# Fitting a nanobody to a helical face of DUF7674

This site mixes exposed leucine and isoleucine side chains with lysines and acidic residues, so a binder has to cover hydrocarbon without stranding the nearby charges away from water. The target is a DUF7674 domain-containing protein from Cytophagales. All structures here are predicted, and every binding outcome is computed from them rather than measured.

Target sequence: MDSKILKTLKEWLPDLIATDSTKSEYEHLKHLAEYCRYPFVKEDQAKAEQIFKIISLLYASGTLHDRNAIENEFLSVLAMDEAPSSLKMHLKAFPEKLKAAYLKTILEN

Starting nanobody (VHH): QVQLQESGGGLVQPGGSLRLSCAASGTIDDYNLLGWYRQAPGKERELVASILNASQITYAESVEGRFTISRDNVKNTLYLQMNSLKPEDTAMYYCRDYVTNSWGQGTQVTVSS

Numbering is sequential along each chain and follows no antibody scheme. In the starting binder, CDR1 lies against target K88, L91, K92 and L103, while CDR2 meets target L91, E96, L103 and L107. CDR3 touches target L87, K88, I106 and L107, and the binder's framework residue L47 also rests on target L107. Each trial modifies the parent, meaning the best design so far.

## Trial 1

N32H, Q56Y and T58I alter CDR1 and CDR2. Binder N32 hydrogen-bonds to target K88, Q56 bonds to target E96 and touches L103, and T58 rests on target L107. Predicted engagement is reduced relative to the parent, which stays. The variant has no reliable pose, leaving the cause open.

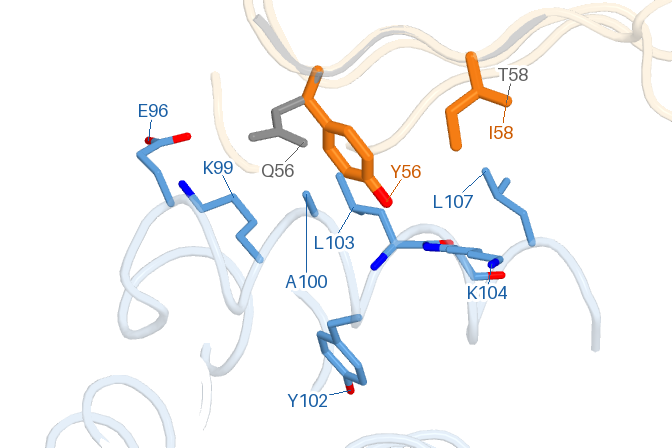
Q56Y and T58I overlaid on the parent's pose near target E96, L103 and L107, with old side chains gray, new ones orange and target residues blue. Here and below, any dashes link polar atoms that lie close in one sampled model; the text goes by what most predictions agree on, which may be fewer bonds.

## Trial 2

N32D changes the binder's hydrogen-bond partner for target K88, Q56H changes its contact with target E96 and L103, and N101R replaces a CDR3 residue with no steady contact. The variant outperforms the parent in prediction and replaces it.

Binder D32 forms a salt bridge with target K88, H56 lies against target K99 and L103, and R101 touches target D81 and hydrogen-bonds to the E82 backbone. Binder L33 also gains target I106 and L107. Better charge pairing plausibly helps, though no substitution is isolated.

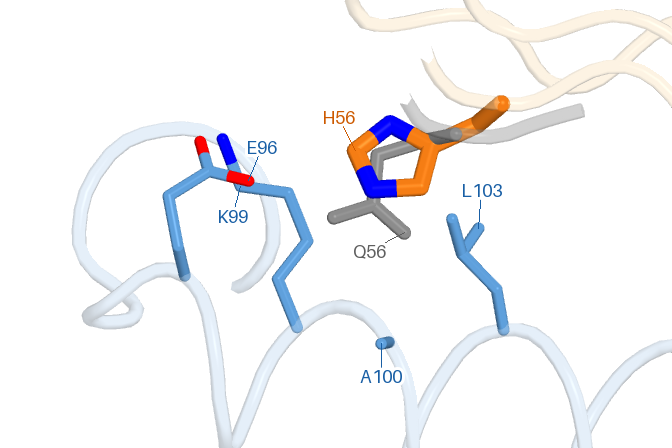
Q56H beside target E96, K99, A100 and L103.

## Trial 3

Y31R, H56D and V99S span all three loops. Binder Y31 covers target K88, L91 and K92, H56 meets target K99 and L103, and V99 touches target P84 and K88. The effect on predicted binding, judged against the parent, is a large reduction. No dependable pose emerges, but lost nonpolar packing may contribute.

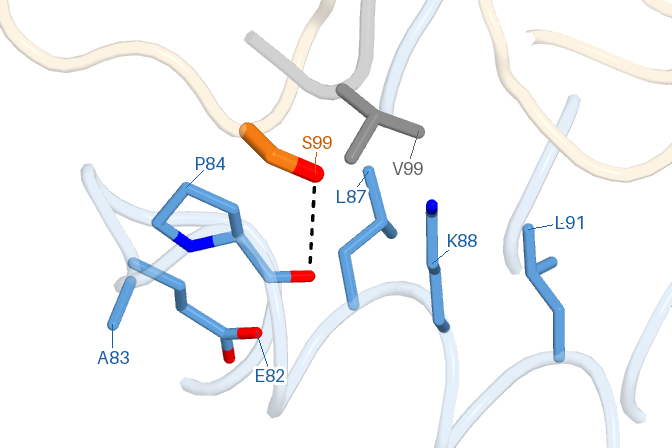
V99S near target P84, L87 and K88.

## Trial 4

V99T puts a hydroxyl in place of a methyl on the CDR3 residue touching target P84 and K88. Modelled engagement improves, and this variant becomes the parent. Binder T99 retains target K88, while binder L33 loses target I106. These contacts do not explain the gain.

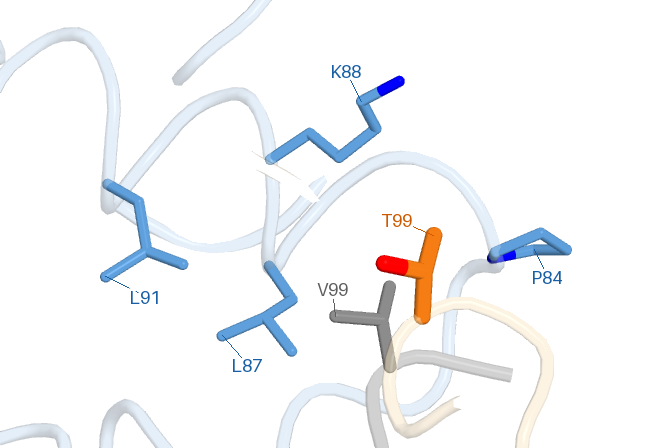
V99T beside target P84, L87, K88 and L91.

## Trial 5

Y31I removes the ring over target K88, L91 and K92, L33E charges a residue resting on target L103, and T99V restores valine beside target K88. The binder is predicted to underperform the parent by far and cannot be placed reliably. The reversion undoes an earlier gain, and a carboxylate against leucine is probably costly too.

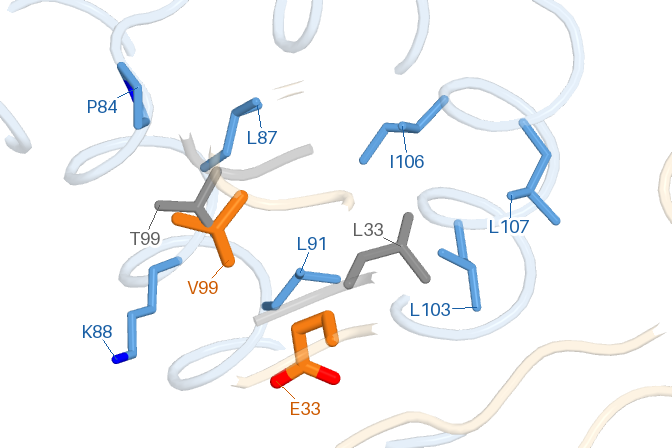
T99V and L33E near target L87, K88, L103 and I106.

## Trial 6

D29G removes a CDR1 salt bridge to target K88, and R101K replaces the arginine along target D81 and E82. The computed effect on binding is a large reduction from the parent. Without a trustworthy pose, the lost acid and the lost guanidinium both remain possible causes.

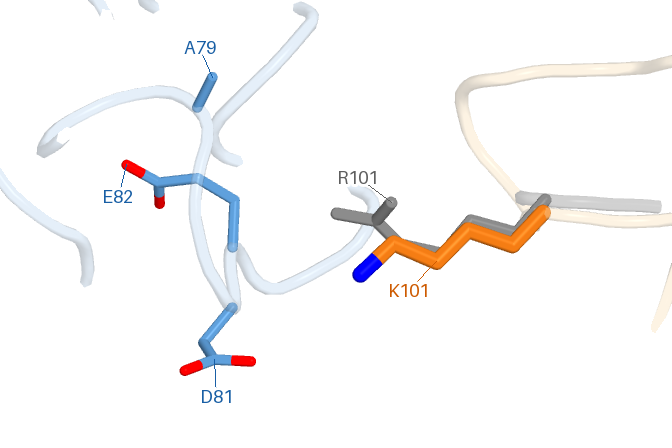
R101K near target A79, D81 and E82.

## Trial 7

D29Q neutralizes a salt-bridge partner of target K88, and T99V changes another K88 contact. H56M replaces a ring that, in this parent, hydrogen-bonds to target E96 and touches K99, A100 and L103. Predicted engagement falls far below the parent's, with no settled pose. Each substitution removes a charge or polar group that may matter.

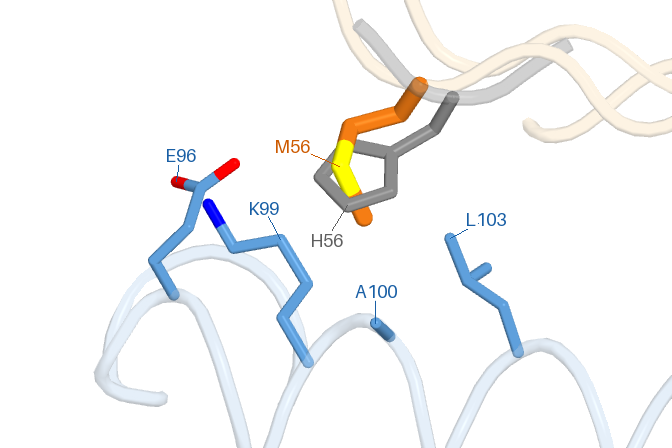
H56M beside target E96, K99, A100 and L103.

## Trial 8

L33T, T58D and T99F change binder residues that respectively rest on target L103, graze L107 and touch K88. In prediction, the variant greatly underperforms the parent. Its placement is uncertain, but added polarity near the target's leucines or crowding by phenylalanine could be responsible.

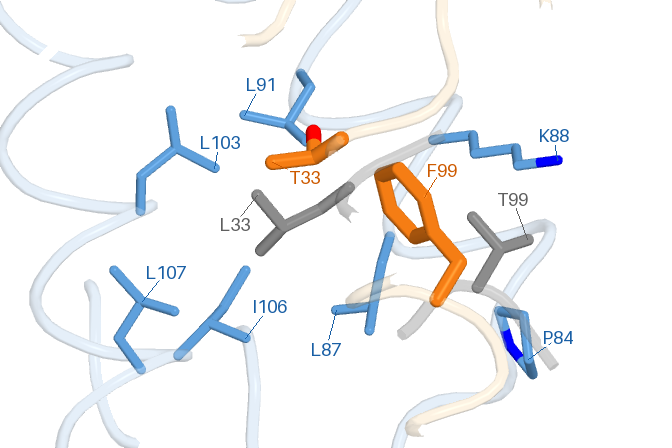
T99F and L33T near target L87, K88, L103 and L107.

## Trial 9

Y31H shrinks the ring on target K88, L91 and K92, while D32G removes a salt bridge to target K88. Judged against the parent, expected binding drops sharply. No convincing pose results, perhaps because two holds on the same lysine weaken together.

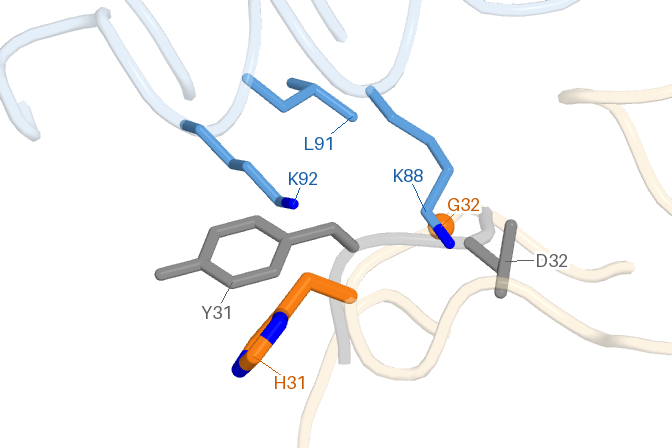
Y31H and D32G overlaid on the parent's pose beside target K88, L91 and K92.

## Trial 10

T100I changes a CDR3 residue that has no persistent target contact. Computed engagement is greatly reduced relative to the parent. The isoleucine makes no steady contact either, so contacts offer no explanation, though an effect on loop shape is possible.

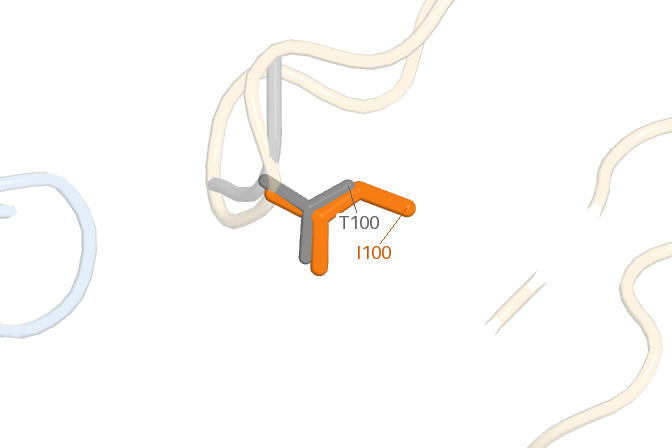
T100I, with no target residue close enough to draw.

## Trial 11

L33S, L52V and Y98T shorten three binder side chains. L33 touches target L103, L52 spans target L91, K99 and L103, and Y98 lies on target I106 and L107. The variant is predicted to perform far worse than the parent. It lacks a reliable pose, plausibly because too much hydrophobic cover disappears at once.

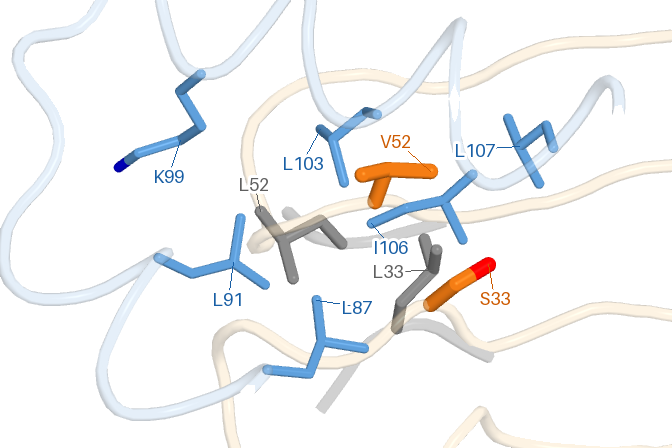
L52V and L33S overlaid on the parent's pose near target L91, L103 and L107.

## Trial 12

L33I swaps the leucine on target L103 for its isomer. The effect on modelled binding is a large reduction from the parent, and no pose is dependable. Size and hydrophobicity hardly change, suggesting that branching nearer the backbone fits poorly in these surroundings.

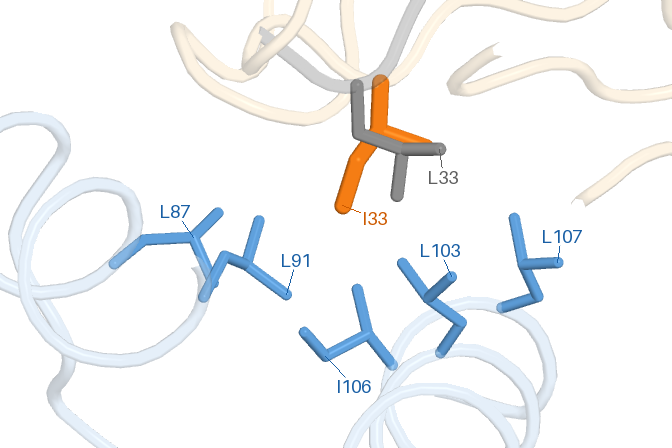
L33I near target L103, I106 and L107.

## Trial 13

D32E lengthens a binder acid that touches target K88 and forms a salt bridge with it. Predicted engagement is lower than the parent's. Glutamate keeps both interactions, so the contacts do not explain the decline. Its more flexible chain may cost more to hold in place.

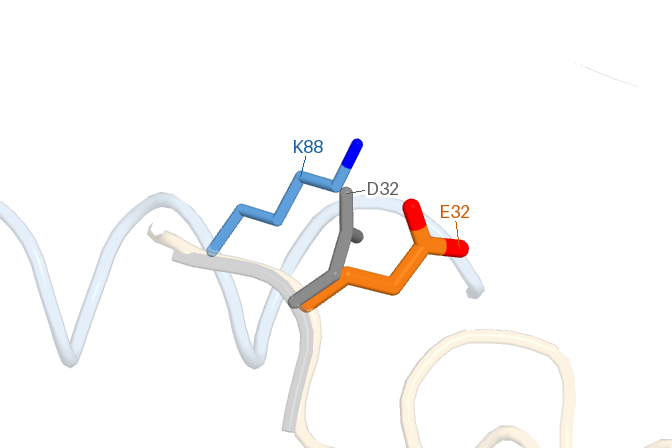
D32E beside target K88.

## Trial 14

D29N, L33I and S50Q alter, respectively, a salt bridge to target K88 and contacts with target L103 and L107. The modelled binder falls far short of the parent and has no clear placement. L33I already does this alone, so the other substitutions cannot be judged.

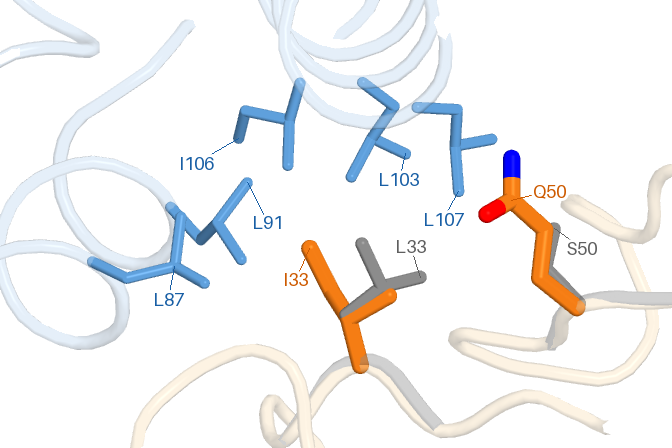
L33I and S50Q overlaid on the parent's pose near target L103, I106 and L107.

## Trial 15

L33V shortens a contact with target L103, L52Q makes the residue on target L91, K99 and L103 polar, and T58D charges one that skims target L107. Against the parent, predicted binding is much reduced. The pose is unresolved, but a poorer match to the target's hydrocarbon is a reasonable inference.

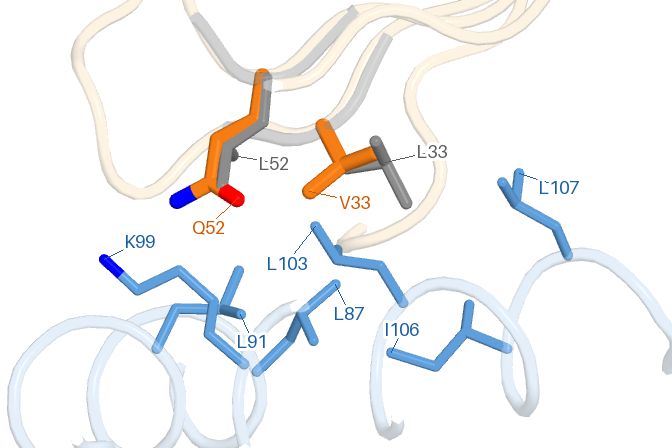
L52Q and L33V overlaid on the parent's pose near target L91, K99 and L103.

## Trial 16

D29Y, T99Y and R101Y put tyrosines in place of a salt bridge to target K88, another K88 contact, and the arginine along target D81 and E82. Expected engagement is far below the parent's. No firm pose emerges, and lost charges or added bulk could each contribute.

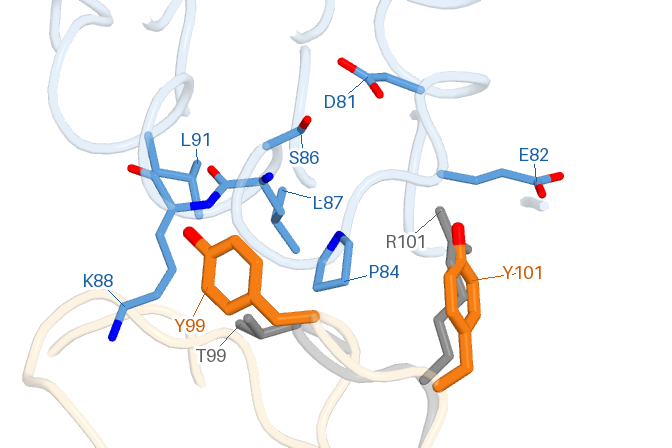
T99Y and R101Y near target D81, E82, P84 and K88.

## Trial 17

L52E charges the binder leucine on target L91, K99 and L103, and T58K lengthens the residue grazing target L107. The variant underperforms the parent in prediction.

Binder E52 keeps target L91 and forms a salt bridge with K99 but loses L103, while binder K58 lies against target L107. The new ion pair may not repay the lost hydrophobic contact, although neither substitution is isolated.

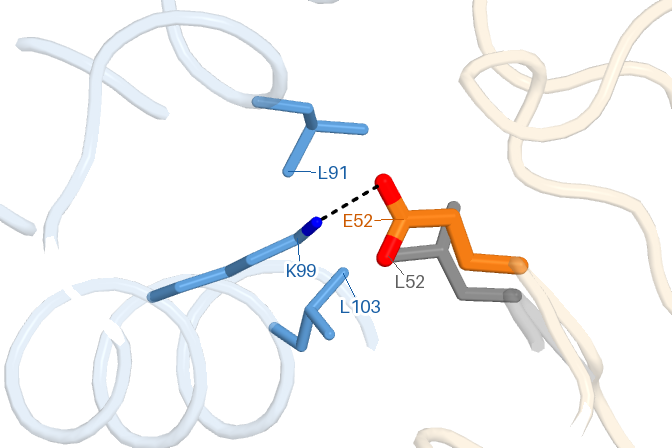
L52E beside target L91, K99 and L103.

## Trial 18

Y31T replaces the ring spanning target K88, L91 and K92. The effect on computed binding, judged against the parent, is a large reduction. Threonine reaches only target K92, suggesting that tyrosine's broad face is needed to cover the leucine and both lysines.

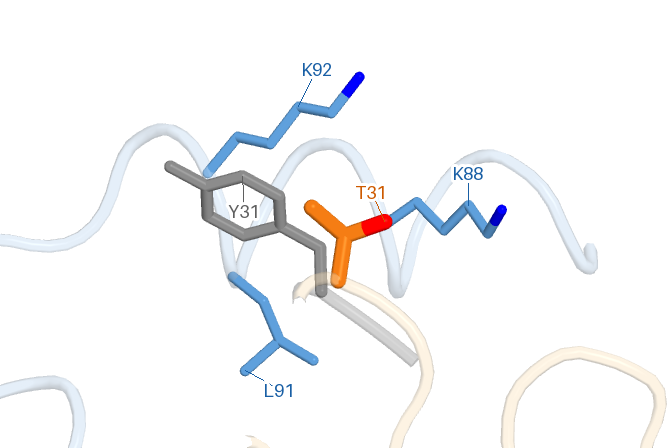
Y31T beside target K88, L91 and K92.

## Trial 19

L33I changes the contact with target L103, and Y98G removes the ring on target I106 and L107. Predicted engagement improves relative to the parent, and both substitutions are kept.

Binder I33 now covers target L103, I106 and L107, while G98 only brushes target L87 and I106. Binder Y37 and R96 gain hydrogen bonds to the target L107 backbone. Binder T99 gains target L87, and binder L52 loses target L91.

Because L33I alone fares much worse on the same parent, Y98G makes the difference when isoleucine is present. Removing the ring probably makes room for the isoleucine and lets the target's helix end approach. Y98G alone is untested.

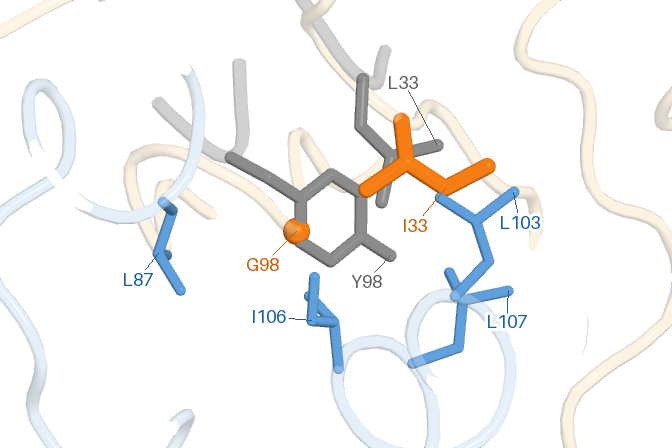
L33I and Y98G near target L87, L103, I106 and L107.

## The resulting design

The best design comes from trial 19 and carries N32D, L33I, Q56H, Y98G, V99T and N101R. Its predicted binding is far better than the starting design's, with moderate confidence in the modelled interface.

Final sequence: QVQLQESGGGLVQPGGSLRLSCAASGTIDDYDILGWYRQAPGKERELVASILNASHITYAESVEGRFTISRDNVKNTLYLQMNSLKPEDTAMYYCRDGTTRSWGQGTQVTVSS

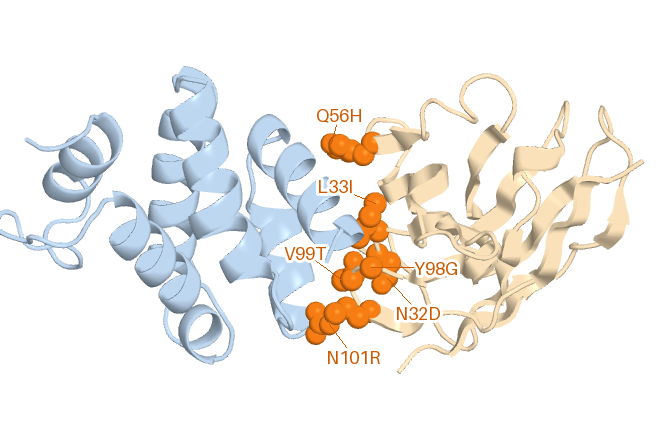
The final complex, with the target pale blue, the binder pale orange and side chains that differ from the start as orange spheres.

## What this target wants

Around target K88, the predictions favor aspartates at binder positions 29 and 32, a broad tyrosine at 31, and threonine over valine at 99. Over target L103, I106 and L107, they favor aliphatic cover from binder I33, L47 and L52, with I33 accompanied by glycine at 98. In that arrangement, binder Y37 and R96 hydrogen-bond to the backbone near the target's C-terminus. At the edges, binder H56 pairs with target E96 and binder R101 meets target D81 and E82, though neither is tested alone.

The predictions argue against shrinking binder Y31 to threonine, lengthening D32, replacing T100 with isoleucine, or introducing I33 while Y98 remains. Polar or charged residues at binder positions 33 and 52 and loss of the acid at 29 also look unfavorable, though that evidence comes only from combined substitutions.